# Replacements in an antibody Fv against β-L-arabinobiosidase

The binder covered a patch of β-strands and flanking loops on β-L-arabinobiosidase (HypBA2) from Bifidobacterium longum subsp. longum. On this surface, charged side chains lay beside an exposed proline, a tyrosine and accessible backbone groups.

Target sequence: TNVDSASKSTTNVAKDADVTGTTYAEKDTNYPAKNAVDGKTVMESFWGTKGSENKTDTLNIKFKDGKQKIDDIRLYFYQSSSSQTISGYAEPANYKLEYQKDDGTWAPIADQVRTPNYAGANYNRIQFTPVETTTIRVTFTPQAGMAVGVKEIEAYNT

Starting Fv: VH: QVQLVQSGAEVKKPGASVKVSCKAFGYTFTGHYLHWVRQAPGQGLEWVGWINPNSGDTNYAQKFQGRVTMTRDTSISTAYMELSRLRSDDTAVYYCARVRWGYDAFDIWGQGTMVTVSS VL: DIQMTQSPSSVSASVGDRVTIACRASQSISSYLNWYQQRPGKAPQLLIYAASSLQSGVPSRFSGSGSGTDFTLTINSLQPEDFATYYCQQSYYEPWTFGGGTKLEIK

Backbone model:
């Protein structure tokens, strides 16, 4: 989907984004929301929702360079294993992707092609009809008894 | 053509179980969640729950927890809903429906299966 | 659970009229509001998704609007085939919930 080759970028525009609109971060922990946009997909650098009393939690991503055209989001989840000391995390049961329109209201990103179609344990690629926006948000529904960890969210114009 | 085809009407006595099938045609069965929704005669629509056909994972409305089981057979692209310990107020048309990613709406519905519970 | 309040519960109107049906969520559901048409004896059919987007094959006389908590379905220039019950439905929070329905009678 080549709409404007002069403005096309292979750069992750979500890196170092403003995440202050995020609904929760685990208190007294190394798993703050900024870990989801720091450019690292390693297991120790994730945003964690453990301890949240919310039914869902939303990661809010305001691009540092203002309005961007994007058509490709990549989500990397953290999941606990029996051999790890960080317990209680699994990929979400569901996630919803939205972008902020110019009038400040939110809309679902339409026409998504997800790979995999459901939330995958680690890597998820979501391709869609390009949107122009300053801000995206992702709302996660956890699996019963689990919390959600997001190692990274990336956004591209491909 | 994309469609969902459900099994035929059932008449059951209180305390029995019923198993309704939903066969998918024209799309990749494991690529979309299937939901079940019921409608009692003359009443509105009530959500029962969903199954992820790829993993077999399910989530049920609390009202049905412990009485409903959703399963699937990916080799024949078919989902099932089993409701046990039937009561007269379980009398309803039961629908399966496919969810479209992005906007999360039921874009394809089965024709419905009438389940009647009477003594 | 999100309560969906739909009004009116029924309406009678003439062919050619404009009808508006309201749907209100008990808390914000963003734009995850869908509208379905159910003709007697038939399964529901999707009309509007994401509050305002028209499903493929649905006549342009149907439109939807709203975000957050307040949503509206509008049917312009009613046709005889529009006799049906209409349901709104939110898909933002589980359990997904439906409005109580609006029965539209054409006179």
């Amino acid at each position: 989907t080549n709409v404007d080759s002069a403005s096309k970028s292979t750069t992750n525009v979500a890196k170092d984004a403003d995440v202050t609109g995020t609904t929760y971060a685990e208190k007294d922990t190394n798993y703050p929301a900024k870990n989801a946009v720091d450019g690292k997909t390693v297991m120790e650098s994730f945003w964690g929702t453990k301890g949240s009393e919310n039914k869902t939690d939303t990661l809010n991503i305001k691009f540092k360079d203002g309005k961007q055209k994007i058509d490709d989001i990549r989500l990397y989840f953290y999941q606990s294993s029996s051999s790890q000391t960080i317990s209680g995390y699994a990929e979400p049961a569901n996630y919803k992707l939205e972008y902020q329109k110019d009038d400040g209201t939110w809309a679902p990103i339409a026409d998504q092609v997800r790979t995999p179609n459901y939330a995958g344990a680690n890597y998820n690629r979501i391709q869609f009809t390009p949107v122009e926006t300053t801000t995206i948000r992702v709302t996660f529904t956890p699996q019963a008894g689990m919390a959600v960890g997001v190692k990274e969210i990336e956004a591209y114009n491909t | 053509q994309v469609q969902l085809v459900q099994s035929g009407a059932e008449v059951k006595k209180p305390g029995a179980s019923v198993k309704v099938s939903c066969k998918a045609f024209g799309y990749t069965f494991t690529g979309h969640y299937l939901h079940w929704v019921r409608q009692a005669p003359g009443q509105g629509l009530e959500w029962v729950g969903w199954i992820n056909p790829n993993s077999g994972d399910t989530n049920y409305a609390q009202k049905f927890q412990g009485r409903v089981t959703m399963t699937r057979d990916t080799s024949i692209s078919t989902a099932y809903m089993e409701l046990s310990r039937l009561r007269s107020d379980d009398t309803a048309v039961y629908y399966c429906a496919r969810v479209r990613w992005g906007y999360d709406a039921f874009d394809i519905w089965g024709q419905g299966t009438m389940v009647t519970v009477s003594s | 659970d999100i309560q969906m309040t739909q009004s009116p519960s029924s309406v009678s109107a003439s062919v050619g009229d404009r009808v508006t049906i309201a749907c209100r969520a008990s808390q914000s559901i963003s734009s995850y509001l869908n509208w379905y048409q159910q003709r007697p004896g038939k399964a529901p059919q999707l009309l509007i998704y994401a509050a305002s987007s028209l499903q493929s094959g649905v006549p342009s006389r149907f439109s939807g609007s709203g975000s957050g908590t307040d949503f509206t379905l509008t049917i312009n220039s009613l046709q005889p085939e529009d006799f049906a019950t209409y349901y709104c439905q939110q898909s933002y929070y589980e359990p997904w919930t439906f409005g109580g329905g609006t029965k539209l009678e054409i006179k």

All structures and effects on binding described here were predicted by computer, and none was measured in a laboratory. Binder residues carry H: for the heavy chain or L: for the light chain, while target residues have no prefix. Numbering is sequential along each chain. Each round began from the best design so far, called the parent.

## Round 1: L:p.Ser31Asn and L:p.Glu94Thr

In CDR-L1, L:Ser31 hydrogen-bonded to the backbone of Trp106, while L:Glu94 in CDR-L3 had no steady partner. Introducing asparagine and threonine greatly lowered the predicted affinity, and the parent was kept. The variant could not be placed reliably, so its contacts offered no explanation.

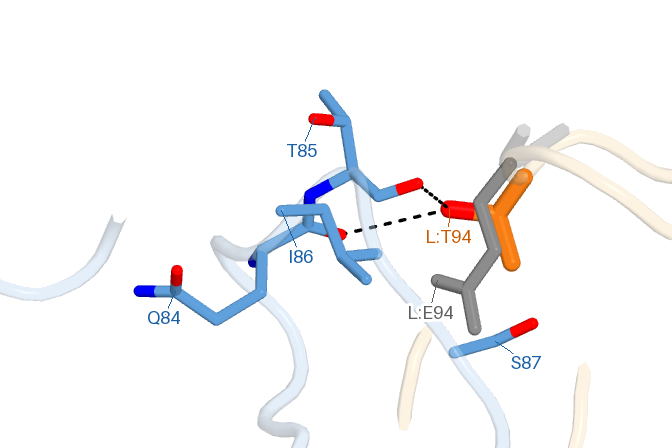
L:p.Glu94Thr near Gln84, Thr85, Ile86 and Ser87, with the parent laid onto the new pose (old side chain gray, new one orange, target residues blue). Each close-up shows one of several predicted models, with close polar atoms joined by dashes; the text counts only contacts that most of the models share.

## Round 2: L:p.Tyr93Trp and L:p.Glu94Thr

The same threonine accompanied an enlargement of L:Tyr93, which rested against Thr56. The predicted interface was far worse than the parent's, and the pair was discarded. No dependable binding position emerged. The indole may have been too bulky, but the shared threonine was equally suspect.

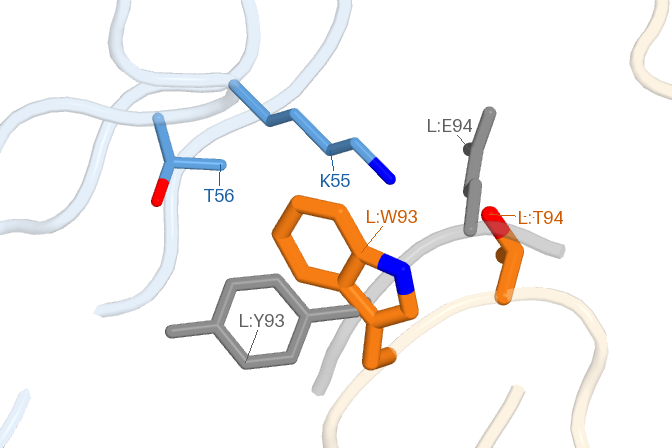
L:p.Tyr93Trp and L:p.Glu94Thr with Lys55 and Thr56.

## Round 3: H:p.Trp101Tyr and L:p.Glu94Thr

This time the threonine came with a smaller ring at H:Trp101, which lay against Arg114 and Asn117 from CDR-H3. One would expect this variant to bind far more weakly than the parent, which stayed. Its placement was uncertain, and the two replacements could not be judged separately.

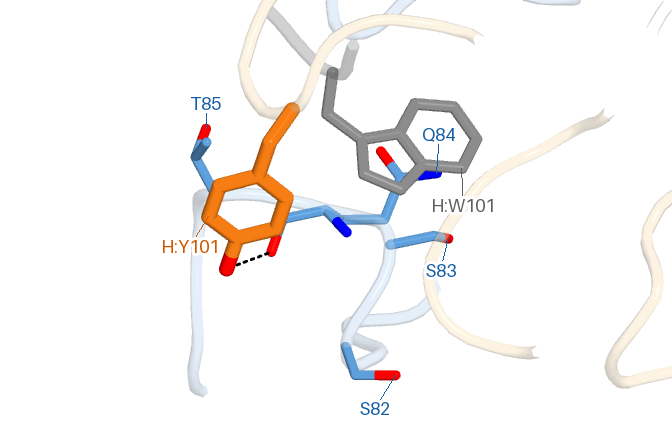
H:p.Trp101Tyr near Ser82, Ser83, Gln84 and Thr85, with the parent laid onto the new pose.

## Round 4: L:p.Tyr92Trp and L:p.Glu94Thr

The threonine was next paired with tryptophan in place of L:Tyr92, a CDR-L3 residue that leaned on Lys96. Against the parent, predicted binding was stronger, and both replacements were carried forward.

L:Trp92 spanned Lys96, Glu98 and Thr139, and L:Tyr93 gained contact with Lys55. The broad indole plausibly covered more of the strands. L:Thr94 found no steady partner but was evidently tolerated in this combination.

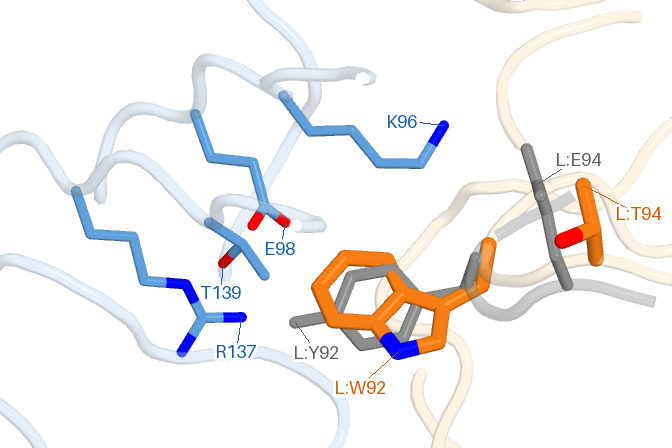
L:p.Tyr92Trp and L:p.Glu94Thr with Lys96, Glu98, Arg137 and Thr139.

## Round 5: L:p.Trp92Tyr and L:p.Trp96Tyr

Two CDR-L3 tryptophans became tyrosines: L:Trp92, which covered Lys96, Glu98 and Thr139, and L:Trp96, which lacked a lasting contact. The predicted outcome for binding was a steep decline, so neither change was kept. With no trustworthy pose, loss of the broad ring at L:92 was only a possible cause.

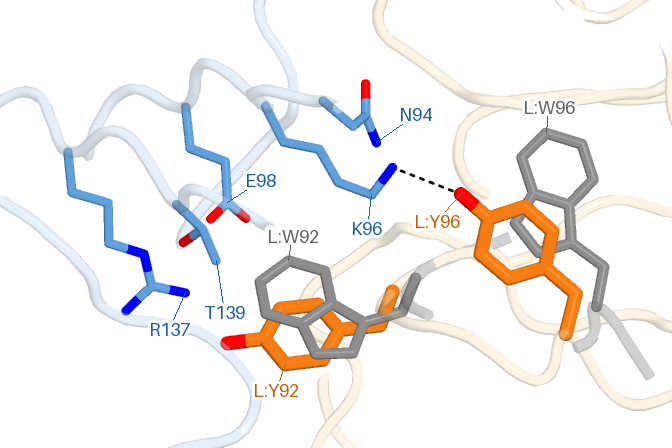
L:p.Trp92Tyr and L:p.Trp96Tyr with Asn94, Lys96, Glu98 and Thr139.

## Round 6: H:p.Asn54Arg and L:p.Trp92Tyr

H:Asn54 in CDR-H2 had no steady contact in this parent, whereas L:Trp92 lay across the strands. Introducing arginine and tyrosine sharply lowered the predicted affinity, and the parent remained. The complex was too uncertain to show whether the added charge contributed.

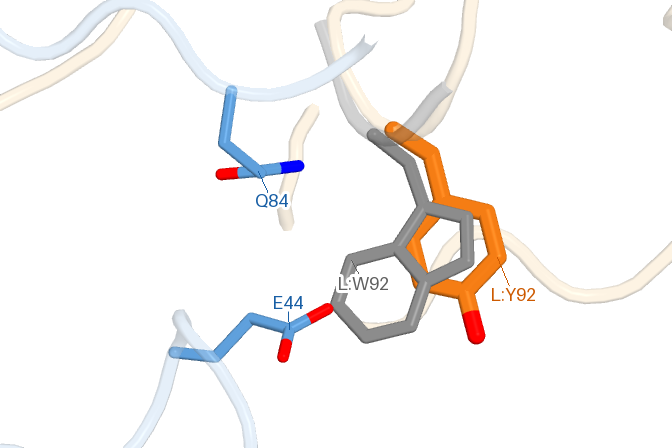
L:p.Trp92Tyr near Glu44 and Gln84, with the parent laid onto the new pose.

## Round 7: H:p.Asp57Gly and L:p.Trp92Tyr

Glycine replaced H:Asp57, an unengaged CDR-H2 residue, and the indole over the strands was again removed. The modelled interface was probably worse than the parent's, and the variant was set aside.

H:Gly57 made no steady contact, L:Tyr92 reached only Lys96, and L:Tyr93 lost Lys55 and Thr56. This suggested that the tryptophan helped to seat the surrounding loop.

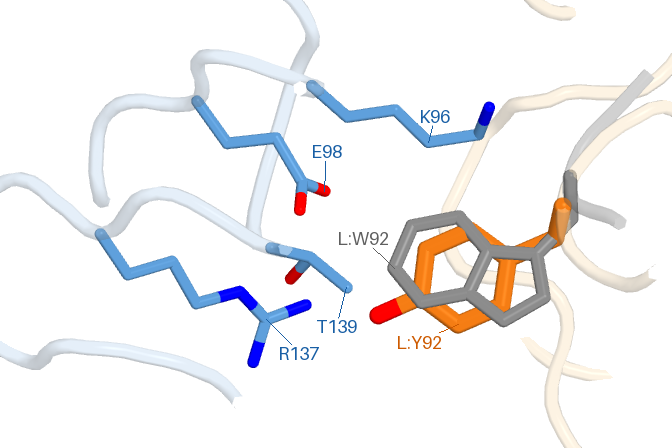
L:p.Trp92Tyr with Lys96, Glu98, Arg137 and Thr139.

## Round 8: H:p.Asn54Asp and L:p.Trp92Tyr

The unpartnered H:Asn54 became acidic, while tyrosine again replaced L:Trp92 over Lys96, Glu98 and Thr139. One would expect this variant to bind much more weakly than the parent, and it was dropped. It had no credible pose. Every weaker variant so far had combined L:Tyr92 with L:Thr94, suggesting an unfavorable pairing.

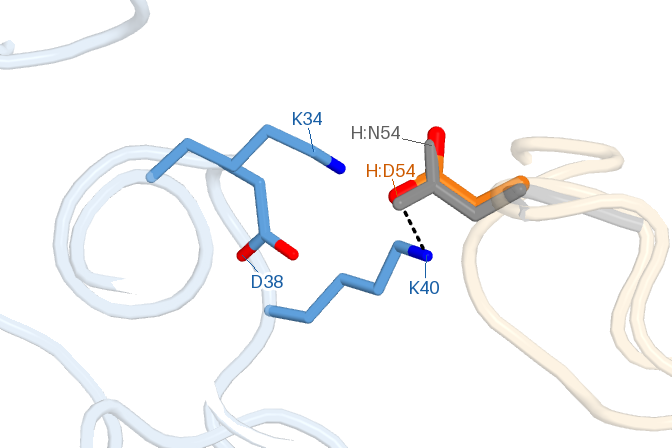
H:p.Asn54Asp near Lys34, Asp38 and Lys40, with the parent laid onto the new pose.

## Round 9: L:p.Gln27Glu, L:p.Tyr93Thr and L:p.Trp96Tyr

L:Tyr93 rested on Lys55 and Thr56, while neither L:Gln27 in CDR-L1 nor L:Trp96 held a steady contact. Against the parent, predicted binding was slightly stronger, and all three replacements were adopted.

L:Glu27 remained unpartnered, L:Thr93 grazed Thr56, and L:Tyr96 brushed Asn94 and Lys96. Elsewhere, H:Tyr103 traded Ala110 for Pro108 and hydrogen-bonded to the Ile109 backbone, as L:Tyr32 did to that of Leu97. The H:Arg100 salt bridge to Asp111 and the L:Ser31 bond to Trp106 disappeared. Smaller CDR-L3 side chains may have let the Fv settle differently.

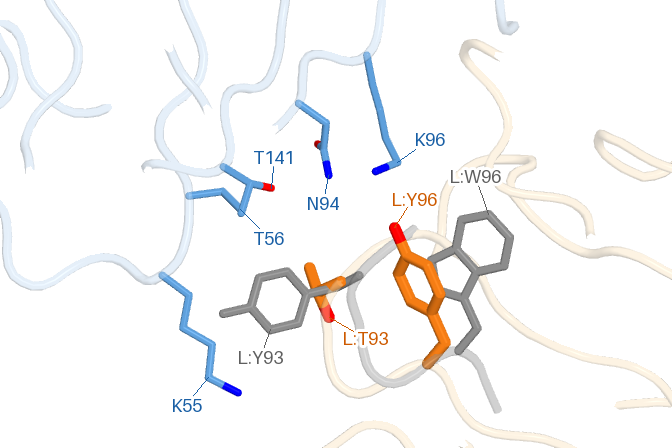
L:p.Tyr93Thr and L:p.Trp96Tyr with Lys55, Thr56, Asn94 and Lys96.

## Round 10: L:p.Ser53Arg, L:p.Thr93Tyr and L:p.Thr94Tyr

Larger residues replaced the unengaged L:Ser53 in CDR-L2, along with L:Thr93 and L:Thr94, which skimmed Thr56 and Lys55 respectively. The predicted outcome for binding was essentially no change, so the parent stayed.

L:Arg53 formed a salt bridge with Asp111, L:Tyr93 lay on Lys55 and Thr56, and L:Tyr94 hydrogen-bonded to Asn94 while resting on Thr141. However, L:Trp92 lost Glu98. Three consecutive aromatic residues may have competed for room, offsetting the gains.

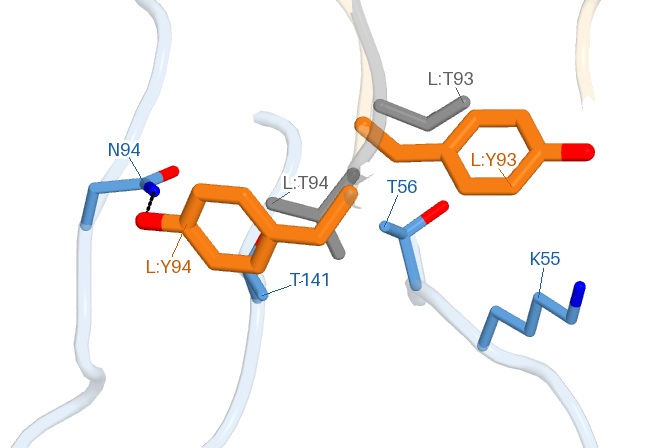
L:p.Thr93Tyr and L:p.Thr94Tyr with Lys55, Thr56, Asn94 and Thr141.

## Round 11: L:p.Trp92Tyr, L:p.Thr93Tyr and L:p.Tyr96Trp

Three starting residues were restored. L:Trp92 had covered Lys96, Glu98 and Thr139, with a backbone hydrogen bond to Lys96. L:Thr93 had grazed Thr56, and L:Tyr96 had brushed Asn94 and Lys96. The computed interface was probably poorer with these replacements, and none was retained.

L:Tyr92 kept only its packing against Lys96, L:Trp96 was unengaged, and the heavy chain lost contacts with Ala93 and Tyr118. Those losses apparently outweighed gains such as L:Tyr93 and L:Glu27 reaching Lys55.

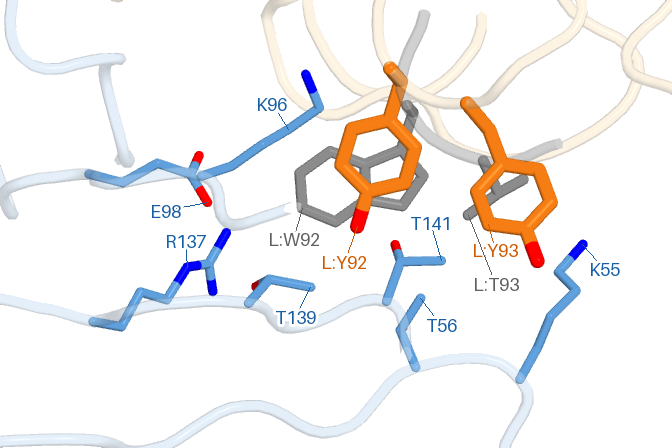
L:p.Trp92Tyr and L:p.Thr93Tyr with Lys55, Thr56, Lys96, Glu98 and Thr139.

## Round 12: H:p.Asn54Tyr, H:p.Asp57His, H:p.Trp101His and L:p.Tyr32Phe

In this parent, H:Asn54 hydrogen-bonded to Tyr118, H:Asp57 skimmed Ala93, Gln143 and Ala144, and H:Trp101 lay on Asn117 and Tyr118. L:Tyr32 covered Lys96, Glu98 and Pro108 and bonded to the Leu97 backbone. The variant's predicted interface was about equal to that of the parent, which was kept.

H:His57 gained a hydrogen bond to Gln143, but H:His101 made only glancing contacts. H:Tyr54 and L:Phe32 preserved packing without the hydrogen bonds, and L:Trp92 lost Lys96. Gains and losses seemingly cancelled.

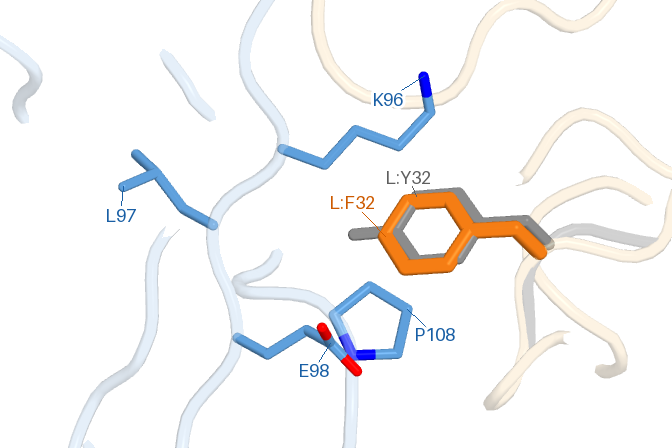
L:p.Tyr32Phe with Lys96, Leu97, Glu98 and Pro108.

## Round 13: H:p.Asp57Asn, H:p.Arg100Tyr, L:p.Ser53Arg and L:p.Thr94Tyr

H:Asp57 lightly touched Ala93, Gln143 and Ala144, and L:Thr94 grazed Lys55. H:Arg100 in CDR-H3 and L:Ser53 had no steady partners. One would expect this variant to bind more tightly, and it became the parent.

H:Asn57 hydrogen-bonded to Gln143, L:Arg53 paired with Asp111, and H:Tyr100 remained unengaged. L:Tyr94 rested on Thr141 and bonded to Asn94 and, through its backbone, Lys55. Both light-chain replacements had appeared in round 10 without net benefit, so the gain presumably depended on the heavy-chain changes, on keeping the small L:Thr93, or on both.

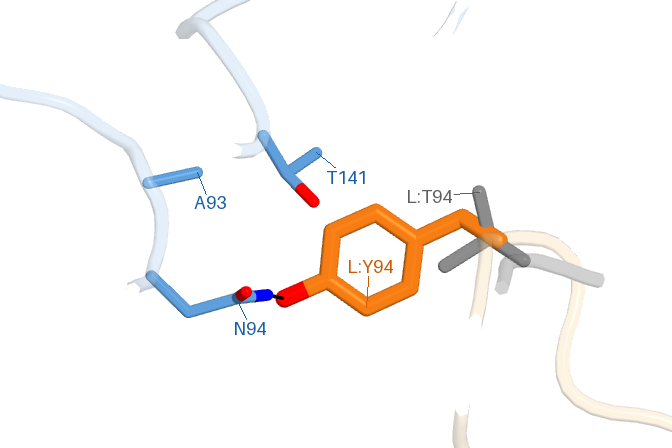
L:p.Thr94Tyr with Ala93, Asn94 and Thr141.

## Round 14: H:p.His32Tyr, H:p.Trp101His and H:p.Gly102Ala

H:His32 in CDR-H1 just reached Asn117, against which H:Trp101 lay, and H:Gly102 skimmed Lys96, Gln112 and Arg114. Against the parent, predicted binding was slightly stronger, and all three replacements were kept.

H:Tyr32 settled against Asn117, H:His101 against Asn117 and Tyr118, and H:Ala102 against Gln112. H:Thr30 gained a backbone bond to Tyr118 and L:Tyr32 regained Leu97, although H:Tyr33 lost its Ala93 bond and H:Asn54 left Tyr118. Redistributing bulk may have improved the fit, but no single replacement could be credited.

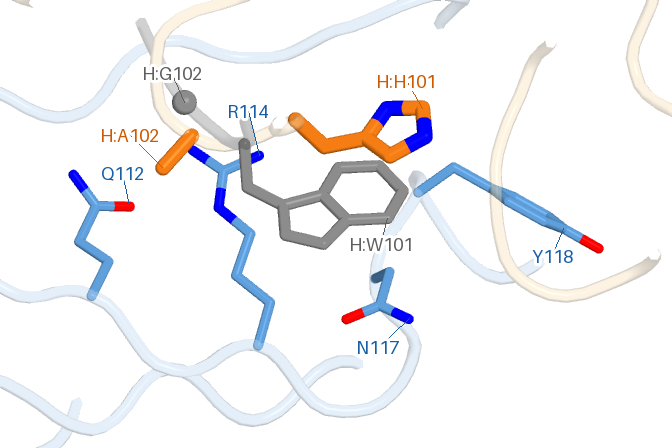
H:p.Trp101His and H:p.Gly102Ala with Gln112, Arg114, Asn117 and Tyr118.

## The resulting design and the target's preferences

The round 14 variant was the best overall, with a confidently modelled interface and far better predicted binding than the starting Fv.

Final Fv: VH: QVQLVQSGAEVKKPGASVKVSCKAFGYTFTGYYLHWVRQAPGQGLEWVGWINPNSGNTNYAQKFQGRVTMTRDTSISTAYMELSRLRSDDTAVYYCARVYHAYDAFDIWGQGTMVTVSS VL: DIQMTQSPSSVSASVGDRVTIACRASESISSYLNWYQQRPGKAPQLLIYAASRLQSGVPSRFSGSGSGTDFTLTINSLQPEDFATYYCQQSWTYPYTFGGGTKLEIK

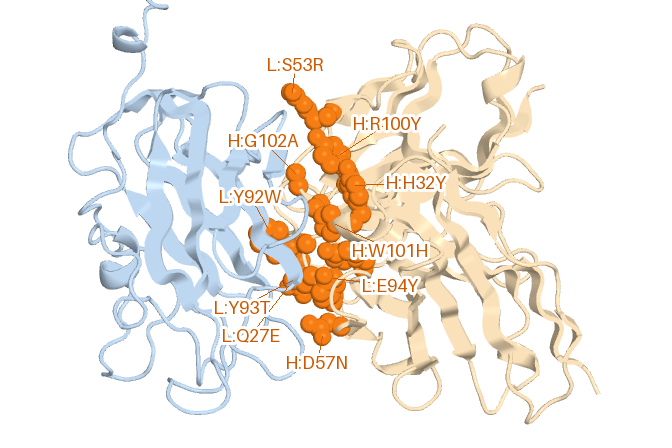
The whole final complex, with the target pale blue, the binder pale orange and side chains that differ from the start as orange spheres.

The predictions favored aromatic cover for the strands and the nearby proline: tryptophan at L:92 over Lys96 and Thr139, and tyrosines at L:32 and H:103 that met Pro108 and bonded to the target backbone. Such rings can lie along the hydrocarbon parts of lysine and proline. L:Ser30 and the L:Ser91 backbone added hydrogen bonds to Glu98 and Lys96.

Around this center, they favored a combination of arginine at L:53 opposite Asp111, asparagine at H:57 for Gln143, and tyrosine at L:94 for Asn94 and Thr141, beside a small L:93. The loop from Gln112 to Tyr118 was best matched by H:Tyr32, H:His101 and H:Ala102 together.

The clearest thing to avoid was tyrosine at L:92 alongside threonine at L:94, a pairing present in every variant predicted to be weaker. Filling L:92 to L:94 entirely with aromatic residues added contacts without improving predicted binding.